# Mutating a nanobody against a Pseudovibrio DUF1330 protein

The target was a DUF1330 domain-containing protein from Pseudovibrio, possibly just one domain of it. The site spanned a helical stretch and the neighbouring strands and loops.

Target sequence: MTQEEENTAVYAIVQLSIHDVDRYFNDYSAHLGSISARHGVERIAVSQHPDVIEGTYQKENTLILKFASRAVFDAWYNDPEYQPYKKIRHSVTDPNASTIVVLPAFQG

Starting nanobody: EVQLVESGGGLVQAGGSLRLSCAASGSLFRFFLWGWYRQAPGKQRVVVASIVSHQDPLYSNSVKGRFTISRDNAKNTVYLQMNSLKPEDTAVYYCWLDDTGFEKYWGQGTQVTVSS

Here is the predicted structure of the unmutated complex.
């Protein structure tokens, strides 16, 4: 990873097909505040039912999250405190219809 | 700072309706999610409904079809219309905000009691 890539903000586009809404909120997302805050994670956009303009998309919960760098994303995603909650998220979402992709931000 | 004030709770007969309101004050430019949780006696606080800007709601399965969440951005207020109330809906209802930085803000709670 180049020095420039390490200093460039990244966006995570998170698309989740949630099949157990109650457990998603009660057991997963309700517990993420302190973990995400200490890594400086920022919500840029959120939709619980995205408006599909073109293509096939099941109107799944969609978020854009901003991280200060790819290293910050990795630190968050691999945080030991997050791992039990990551397992819960996997158990309440469909892995064949859920994705997380990471994109670098343009340097201004 | 952000403050949330709930109102509209009370005692109601099964089958009845109530409308909860939650007014927010303070610096609100960073908020994405607004919603309601409830806590029944002796139980953990659980989700009831959430809403993102522009009529983007999501509901607990236990209330879907009976409860409606809405928001009025001009008044900085979120509402929960509760219809066809059941005794199992008895709980303290908490208004909740989540900001872009994952900070959560909670109201003081309002009691809803549904008698059979």
């Amino acid at each position: 990873m180049t020095q420039e890539e390490e200093n460039t903000a990244v966006y995570a586009i998170v698309q989740l097909s949630i099949h157990d809404v109650d457990r998603y909120f009660n057991d997963y997302s309700a517990h993420l505040g302190s973990i995400s805050a200490r890594h400086g994670v920022e919500r840029i956009a959120v939709s619980q039912h995205p408006d599909v303009i073109e293509g096939t998309y099941q109107k799944e919960n969609t978020l854009i999250l901003k991280f200060a760098s790819r290293a910050v994303f990795d630190a968050w995603y691999n945080d030991p405190e997050y791992q039990p909650y990551k397992k819960i998220r996997h158990s309440v979402t469909d892995p064949n219809a859920s994705t997380i992709v990471v994109l670098p931000a343009f340097q201004g | 700072e952000v403050q949330l004030v709930e109102s509209g709770g009370g005692l109601v007969q099964a089958g009845g309706s109530l409308r909860l309101s939650c007014a927010a004050s303070g610096s609100l430019f960073r908020f994405f999610l607004w919603g309601w949780y409830r806590q029944a006696p002796g139980k953990q606080r659980v989700v009831v409904a959430s809403i993102v800007s522009h009529q983007d709601p999501l509901y607990s399965n236990s209330v879907k079809g009976r409860f409606t969440i809405s928001r009025d951005n001009a008044k900085n207020t979120v509402y929960l219309q509760m219809n066809s109330l059941k005794p199992e809906d008895t709980a303290v209802y908490y208004c909740w905000l989540d900001d872009t930085g994952f900070e959560k803000y909670w109201g003081q709670g309002t009691q809803v009691t549904v008698s059979s």

Numbering runs sequentially along each chain, without an antibody scheme. Every structure and binding effect here was predicted by computation, and none was measured.

At the start, the nanobody's CDR3 lay around the target's Arg43, CDR2 met Phe25 and Ser47 through His49, and the framework touched Asp22 and Asn26. Mutated residues below are always the nanobody's.

## CDR3 at the target's Glu42 and Arg43

Round 1 introduced glutamine in place of Asp98 and lysine in place of Thr100, and predicted binding held about steady. Position 98 traded its salt bridge with the target's Arg43 for a hydrogen bond and packing. Lys100 kept the backbone bond to Arg43 and formed a salt bridge with Glu42, so a loss and a gain may have cancelled. The starting design stayed.

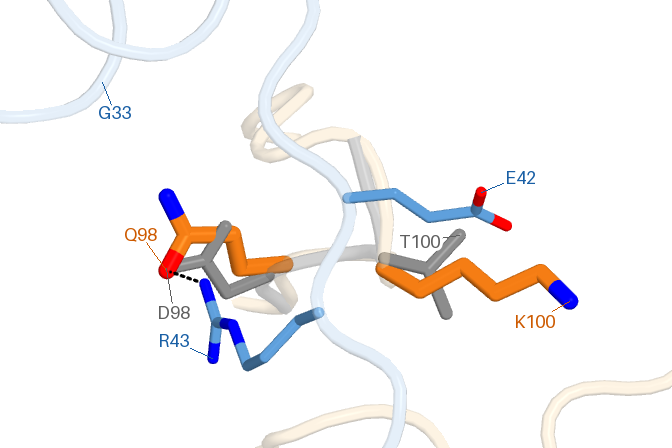
Lysine for Thr100 and glutamine for Asp98 near the target's Glu42 and Arg43, with old side chains gray, new ones orange and target residues blue. Each close-up shows one of several predicted models, with close polar atoms joined by dashes; the description keeps to bonds found in a majority of the models.

In round 2, the model said that isoleucine in place of Val52, with asparagine in place of Asp98, likely diminished binding greatly. Ile52 still touched the target's Val46 but lost Gln48. Asn98 reduced the Arg43 salt bridge to a hydrogen bond, this time with no new charge pair to compensate.

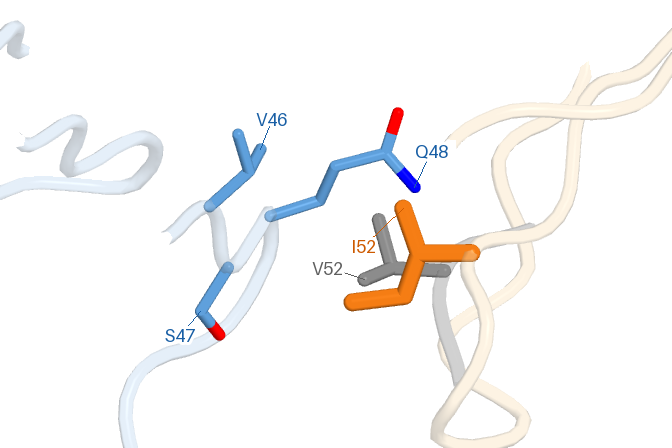
Isoleucine for Val52, with the target's Val46, Ser47 and Gln48.

Asparagine in place of Ser53 and arginine in place of Gly101, in round 3, seemed to enhance predicted affinity. Position 53 had no stable target contact either way. Gly101 had only grazed the target's Ala37 and Val41, whereas arginine formed a salt bridge with Glu42, the likelier source of the gain. Both mutations were carried forward.

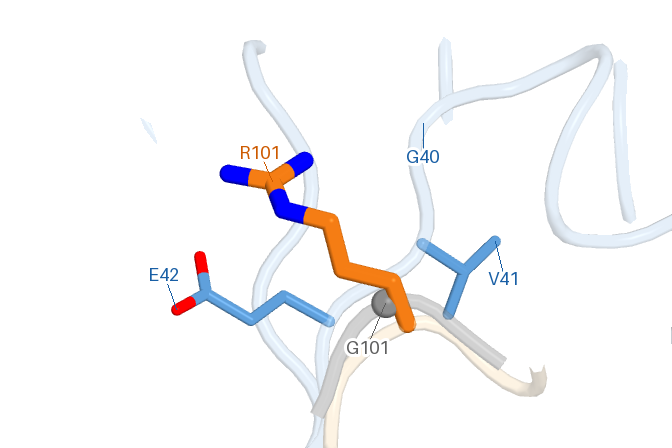
Arginine for Gly101, with the target's Gly40, Val41 and Glu42.

## CDR2 along the target's Phe25 and Gln48, and the CDR3 patch at Val41

With tyrosine in place of both Val52 and Phe102 in round 4, predicted recognition of the target was poorer. Tyr52 retained the target's Val46 and Gln48, but the nanobody's nearby Ser50 lost its hydrogen bond to Gln48. Tyr102 kept Ser36, Val41 and Arg43 while exchanging Leu65 for Gly33. Extra bulk at 52 or a hydroxyl in this partly hydrophobic patch could have been responsible.

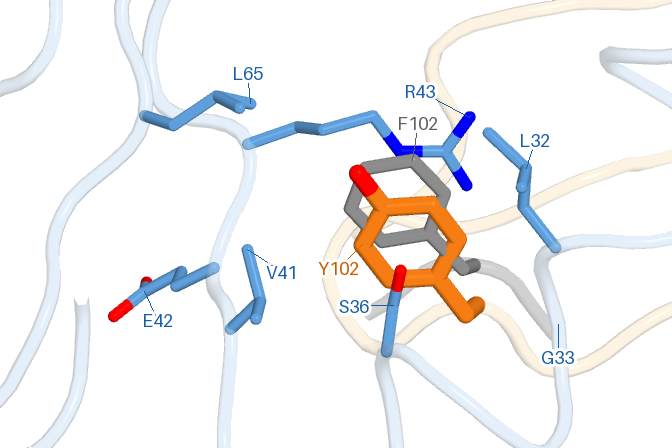
Tyrosine for Phe102, with the target's Gly33, Ser36, Val41, Arg43 and Leu65.

Round 5 put arginine in place of Leu33 and asparagine in place of Asp56, which reduced predicted binding relative to the best design so far. Position 33 only brushed the target before and after. Asp56 had hydrogen-bonded to the target's Ser47, Gln48 and His49, while Asn56 merely rested against His49. That network apparently depended on the carboxylate, since the similarly sized amide did not reproduce it.

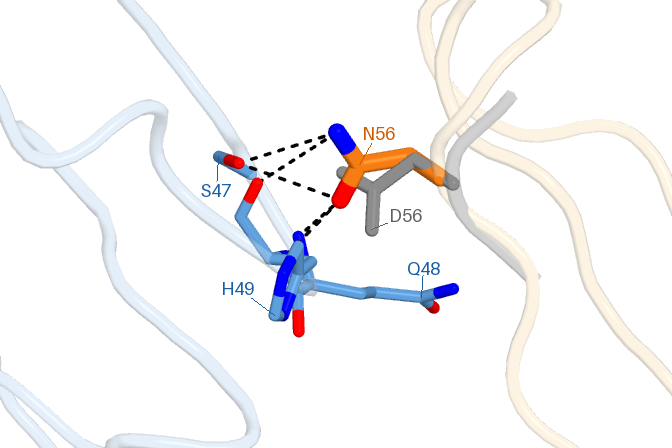
Asparagine for Asp56, with the target's Ser47, Gln48 and His49.

The round 6 variant, with tyrosine in place of Leu58 and glutamine in place of Asp98, was predicted to associate far less readily. Leucine had packed against the target's Phe25, Gln48 and His49. Tyrosine kept Phe25 but shifted toward Val21 and hydrogen-bonded to Asp22, which lost its bond with the nanobody's Ser60. Gln98 again gave up the Arg43 salt bridge.

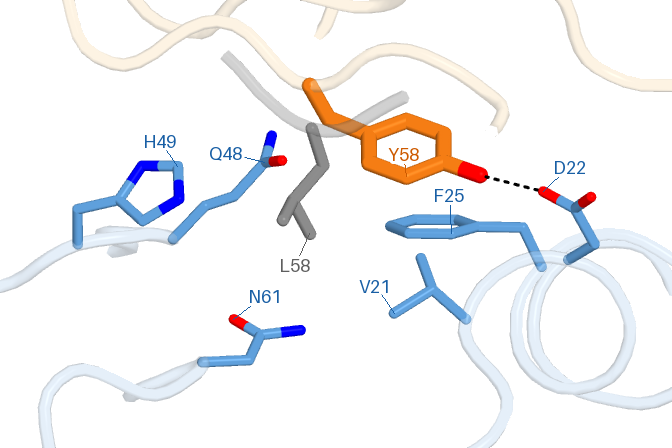
Tyrosine for Leu58, with the target's Val21, Asp22, Phe25 and Gln48.

When round 7 introduced phenylalanine in place of Leu58 and serine in place of Phe102, predicted binding declined sharply. Phe58 made the same shift toward the target's Val21, and Ser60 again let go of Asp22, so that disturbance did not require a hydroxyl. Serine scarcely reached the target surface around Val41 that Phe102 had covered.

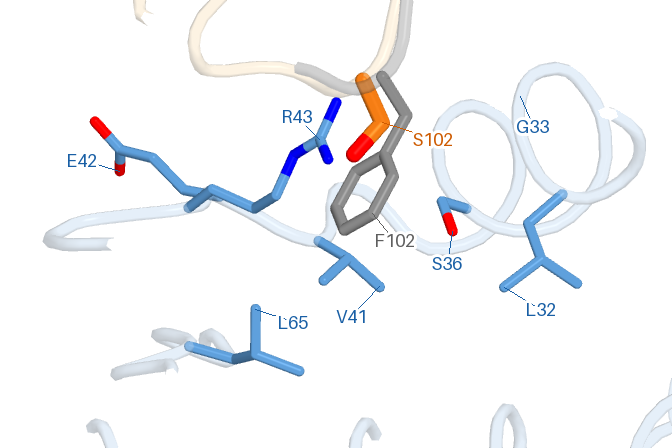
Serine for Phe102, with the target's Gly33, Ser36, Val41 and Arg43.

According to the model, round 8's asparagine in place of Ser50 and threonine in place of Val52 likely enhanced binding. Asn50 kept the hydrogen bond to the target's Gln48 but no longer touched Phe25. Thr52 packed against Val46 and Gln48 as valine had, and the nanobody's Phe32 and Phe102 picked up Leu63 and Gly33, respectively. Threonine offers valine's shape with a polar group, which may have suited the neighbouring glutamine, but neither mutation could be credited alone. This became the best design so far.

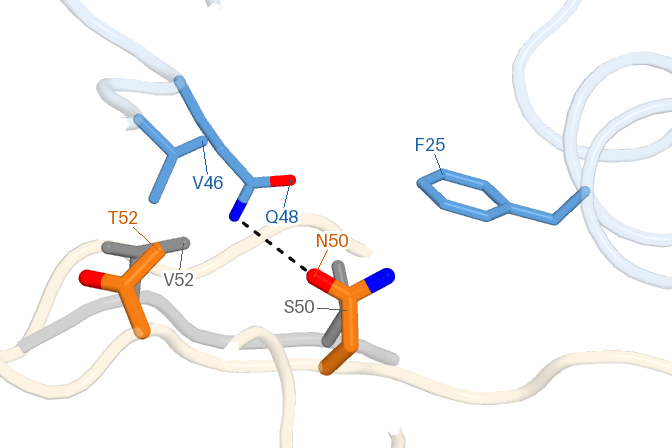
Threonine for Val52 and asparagine for Ser50, with the target's Phe25, Val46 and Gln48.

In round 9, tyrosine in place of Leu58 and glutamate in place of Asp98 seemed to diminish predicted affinity. Glu98 preserved the salt bridge with the target's Arg43. Tyr58 again exchanged Gln48 for Val21, and the nanobody's Ser60 lost Asp22, making the ring the more obvious suspect.

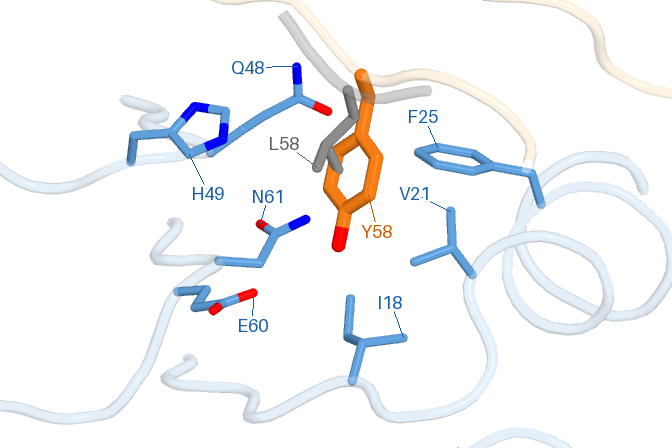
Tyrosine for Leu58, with the target's Val21, Phe25 and Gln48.

For round 10's leucine in place of Pro57 and tyrosine in place of Leu58, modelled recognition was poorer. Position 57 stayed at the fringe of the interface. Tyr58 hydrogen-bonded to the target's Asp22, but the nanobody's Asn50 and Asp56 lost bonds to Gln48, and Asp56 also lost Ser47. Removing the rigid proline may have helped unsettle the loop.

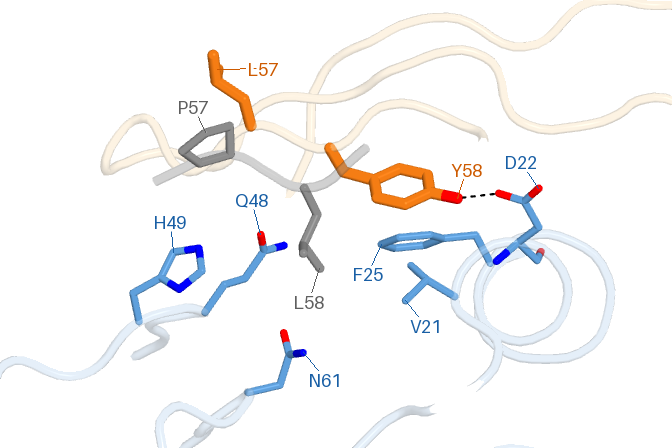
Tyrosine for Leu58 and leucine for Pro57, with the target's Asp22, Phe25 and Gln48.

Serine in place of Asn50 and isoleucine in place of Thr52, in round 11, had the predicted effect of reducing binding. Both positions kept their contacts with the target's Gln48, and Ile52 still met Val46. The losses lay elsewhere, including the nanobody's Phe32 against Leu63 and its Val47 against Asn26. Local contacts did not explain the result, though it fitted a preference for a small residue at 52.

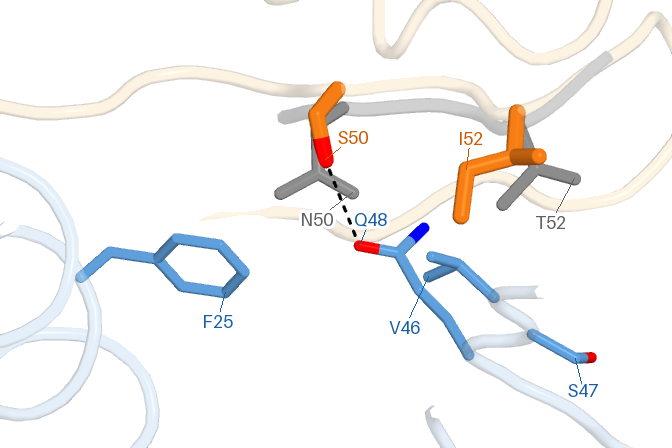
Isoleucine for Thr52 and serine for Asn50, with the target's Phe25, Val46 and Gln48.

## CDR1 and the flanks of CDR2 and CDR3

Round 12's variant, with asparagine in place of Arg30 and leucine in place of Phe102, was expected to associate less readily than the best design so far. Neither residue at 30 held a lasting target contact. Leu102 kept the target's Ser36, Val41 and Arg43 but lost Gly33, and the nanobody's Phe32 came away from Arg43, Val46 and Leu63. Hydrophobicity alone seemed an incomplete substitute for the broad ring.

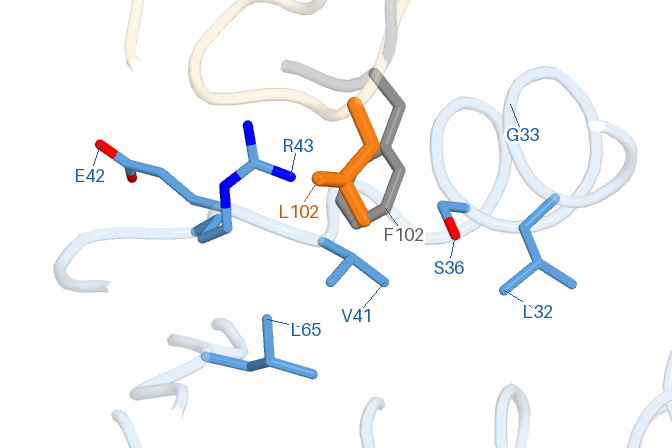
Leucine for Phe102, with the target's Gly33, Ser36, Val41 and Arg43.

Once histidine in place of Leu33 and tyrosine in place of Leu58 were introduced in round 13, predicted binding fell steeply. Unlike the peripheral leucine, His33 hydrogen-bonded to the target's Arg43, but the nanobody's Thr100 stopped packing there. Tyr58 again left Gln48 and bonded to Asp22 as Ser60 let go. The new bonds apparently came at the expense of existing contacts.

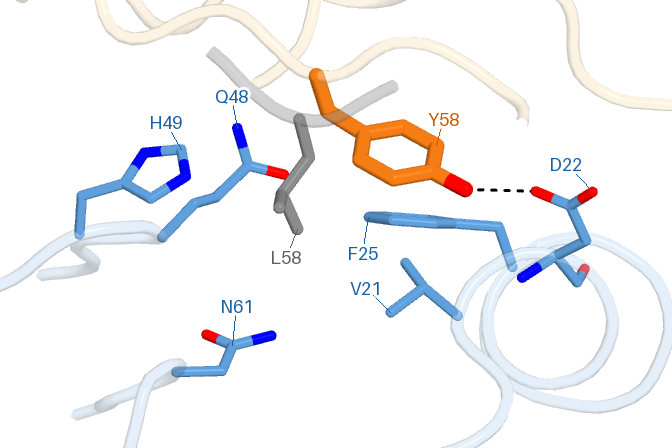
Tyrosine for Leu58, with the target's Val21, Asp22, Phe25 and Gln48.

By the model's account, histidine in place of Leu58 with tyrosine in place of Lys104 likely weakened binding greatly in round 14. Tyr104 removed a positive charge near the target's Arg43, packed against Ala30 and Gly33, and bonded to the backbone of Ser29 and Gly33. His58, however, moved from Gln48 toward Val21 like the other rings, and Ser60 lost Asp22. Any benefit at 104 may have been masked.

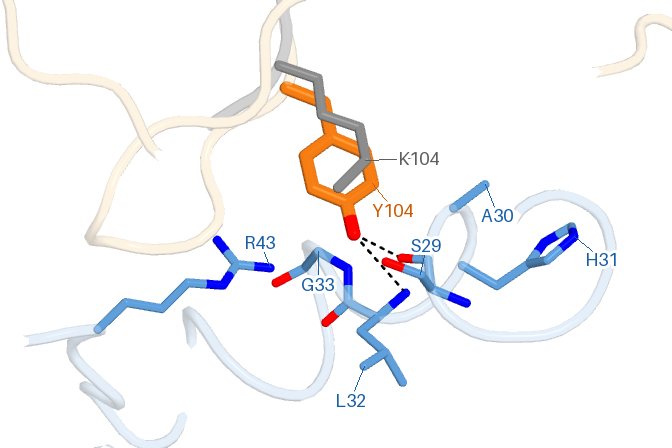
Tyrosine for Lys104, with the target's Ser29, Ala30, Gly33 and Arg43.

Round 15's lysine in place of Asp56 and glutamate in place of Asp99 seemed to cut predicted affinity severely. Glu99 kept the backbone bond to the target's Arg43. Lys56 found a salt bridge with the target's Asp51 but lost most of the hydrogen bonding along Ser47 to His49, probably a poor exchange.

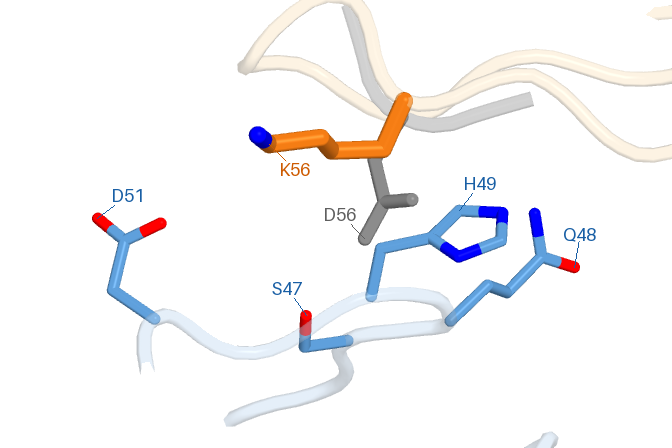
Lysine for Asp56, with the target's Ser47, Gln48, His49 and Asp51.

With histidine in place of Asn50 and asparagine in place of Phe102 in round 16, computed recognition was much poorer. His50 kept the bond to the target's Gln48 and touched Phe25, while the nanobody's Thr52 lost Gln48. Asn102 replaced packing against Val41 and Arg43 with hydrogen bonds, suggesting that this patch preferred nonpolar coverage.

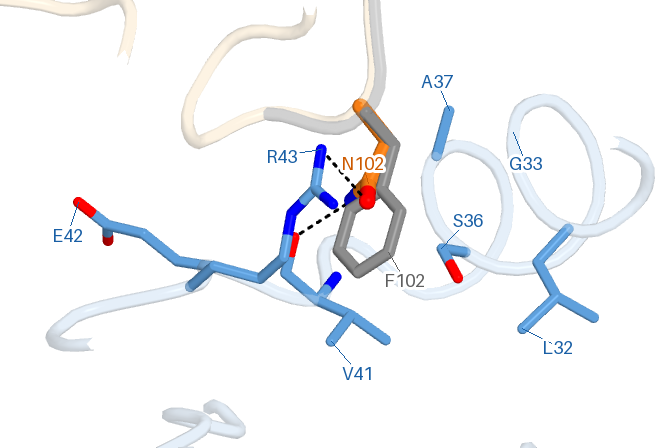
Asparagine for Phe102, with the target's Gly33, Ser36, Val41 and Arg43.

In round 17, glycine in place of Asp56 and valine in place of Asp98 greatly reduced predicted binding. The variant could not be placed reliably on the target, so its contacts were unknown. It lacked the carboxylates that had engaged the target's Ser47 to His49 and Arg43, plausibly loosening CDR2 and CDR3 at once.

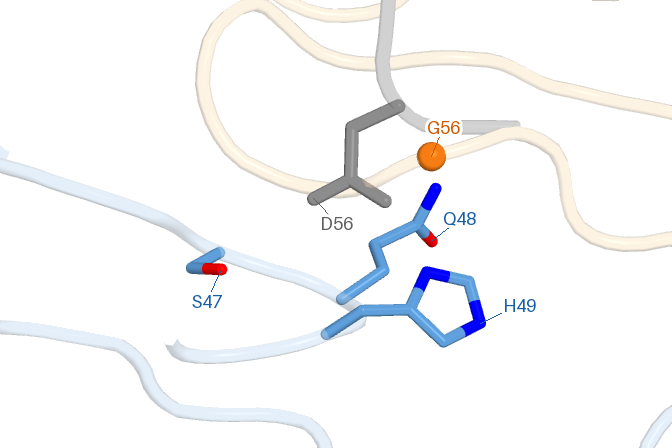
Glycine for Asp56, overlaid on the earlier design's pose, with the target's Ser47, Gln48 and His49.

## The whole interface

The best design overall came from round 8 and carried Asn50, Thr52, Asn53 and Arg101. It was predicted to bind far better than the start, with a confidently modelled interface.

Final nanobody: EVQLVESGGGLVQAGGSLRLSCAASGSLFRFFLWGWYRQAPGKQRVVVANITNHQDPLYSNSVKGRFTISRDNAKNTVYLQMNSLKPEDTAVYYCWLDDTRFEKYWGQGTQVTVSS

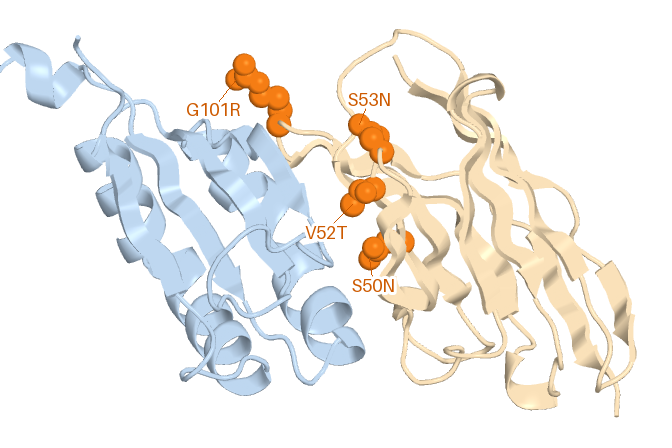
The final complex, with the target pale blue, the nanobody pale orange and side chains that differ from the start as orange spheres.

Because mutations came in pairs, the preferences at single positions remained inferences. In CDR3, the predictions favored an acidic residue at 98 facing the target's Arg43, arginine at 101 reaching Glu42, and phenylalanine at 102 covering Gly33, Ser36, Val41 and Arg43. A neutral 98 was tolerated only alongside Lys100.

In CDR2, they favored aspartate at 56 for the target's Ser47 to His49, leucine at 58 between Phe25 and Gln48, and the compact, polar Asn50 and Thr52 beside Gln48. The nanobody's Phe32, Val46, Val47 and Ser60 supplied supporting contacts but were never varied.

The predictions argued against rings at 58, larger residues at 52, small polar residues at 102, and losing the carboxylate at 56, even when the replacement made an attractive new contact.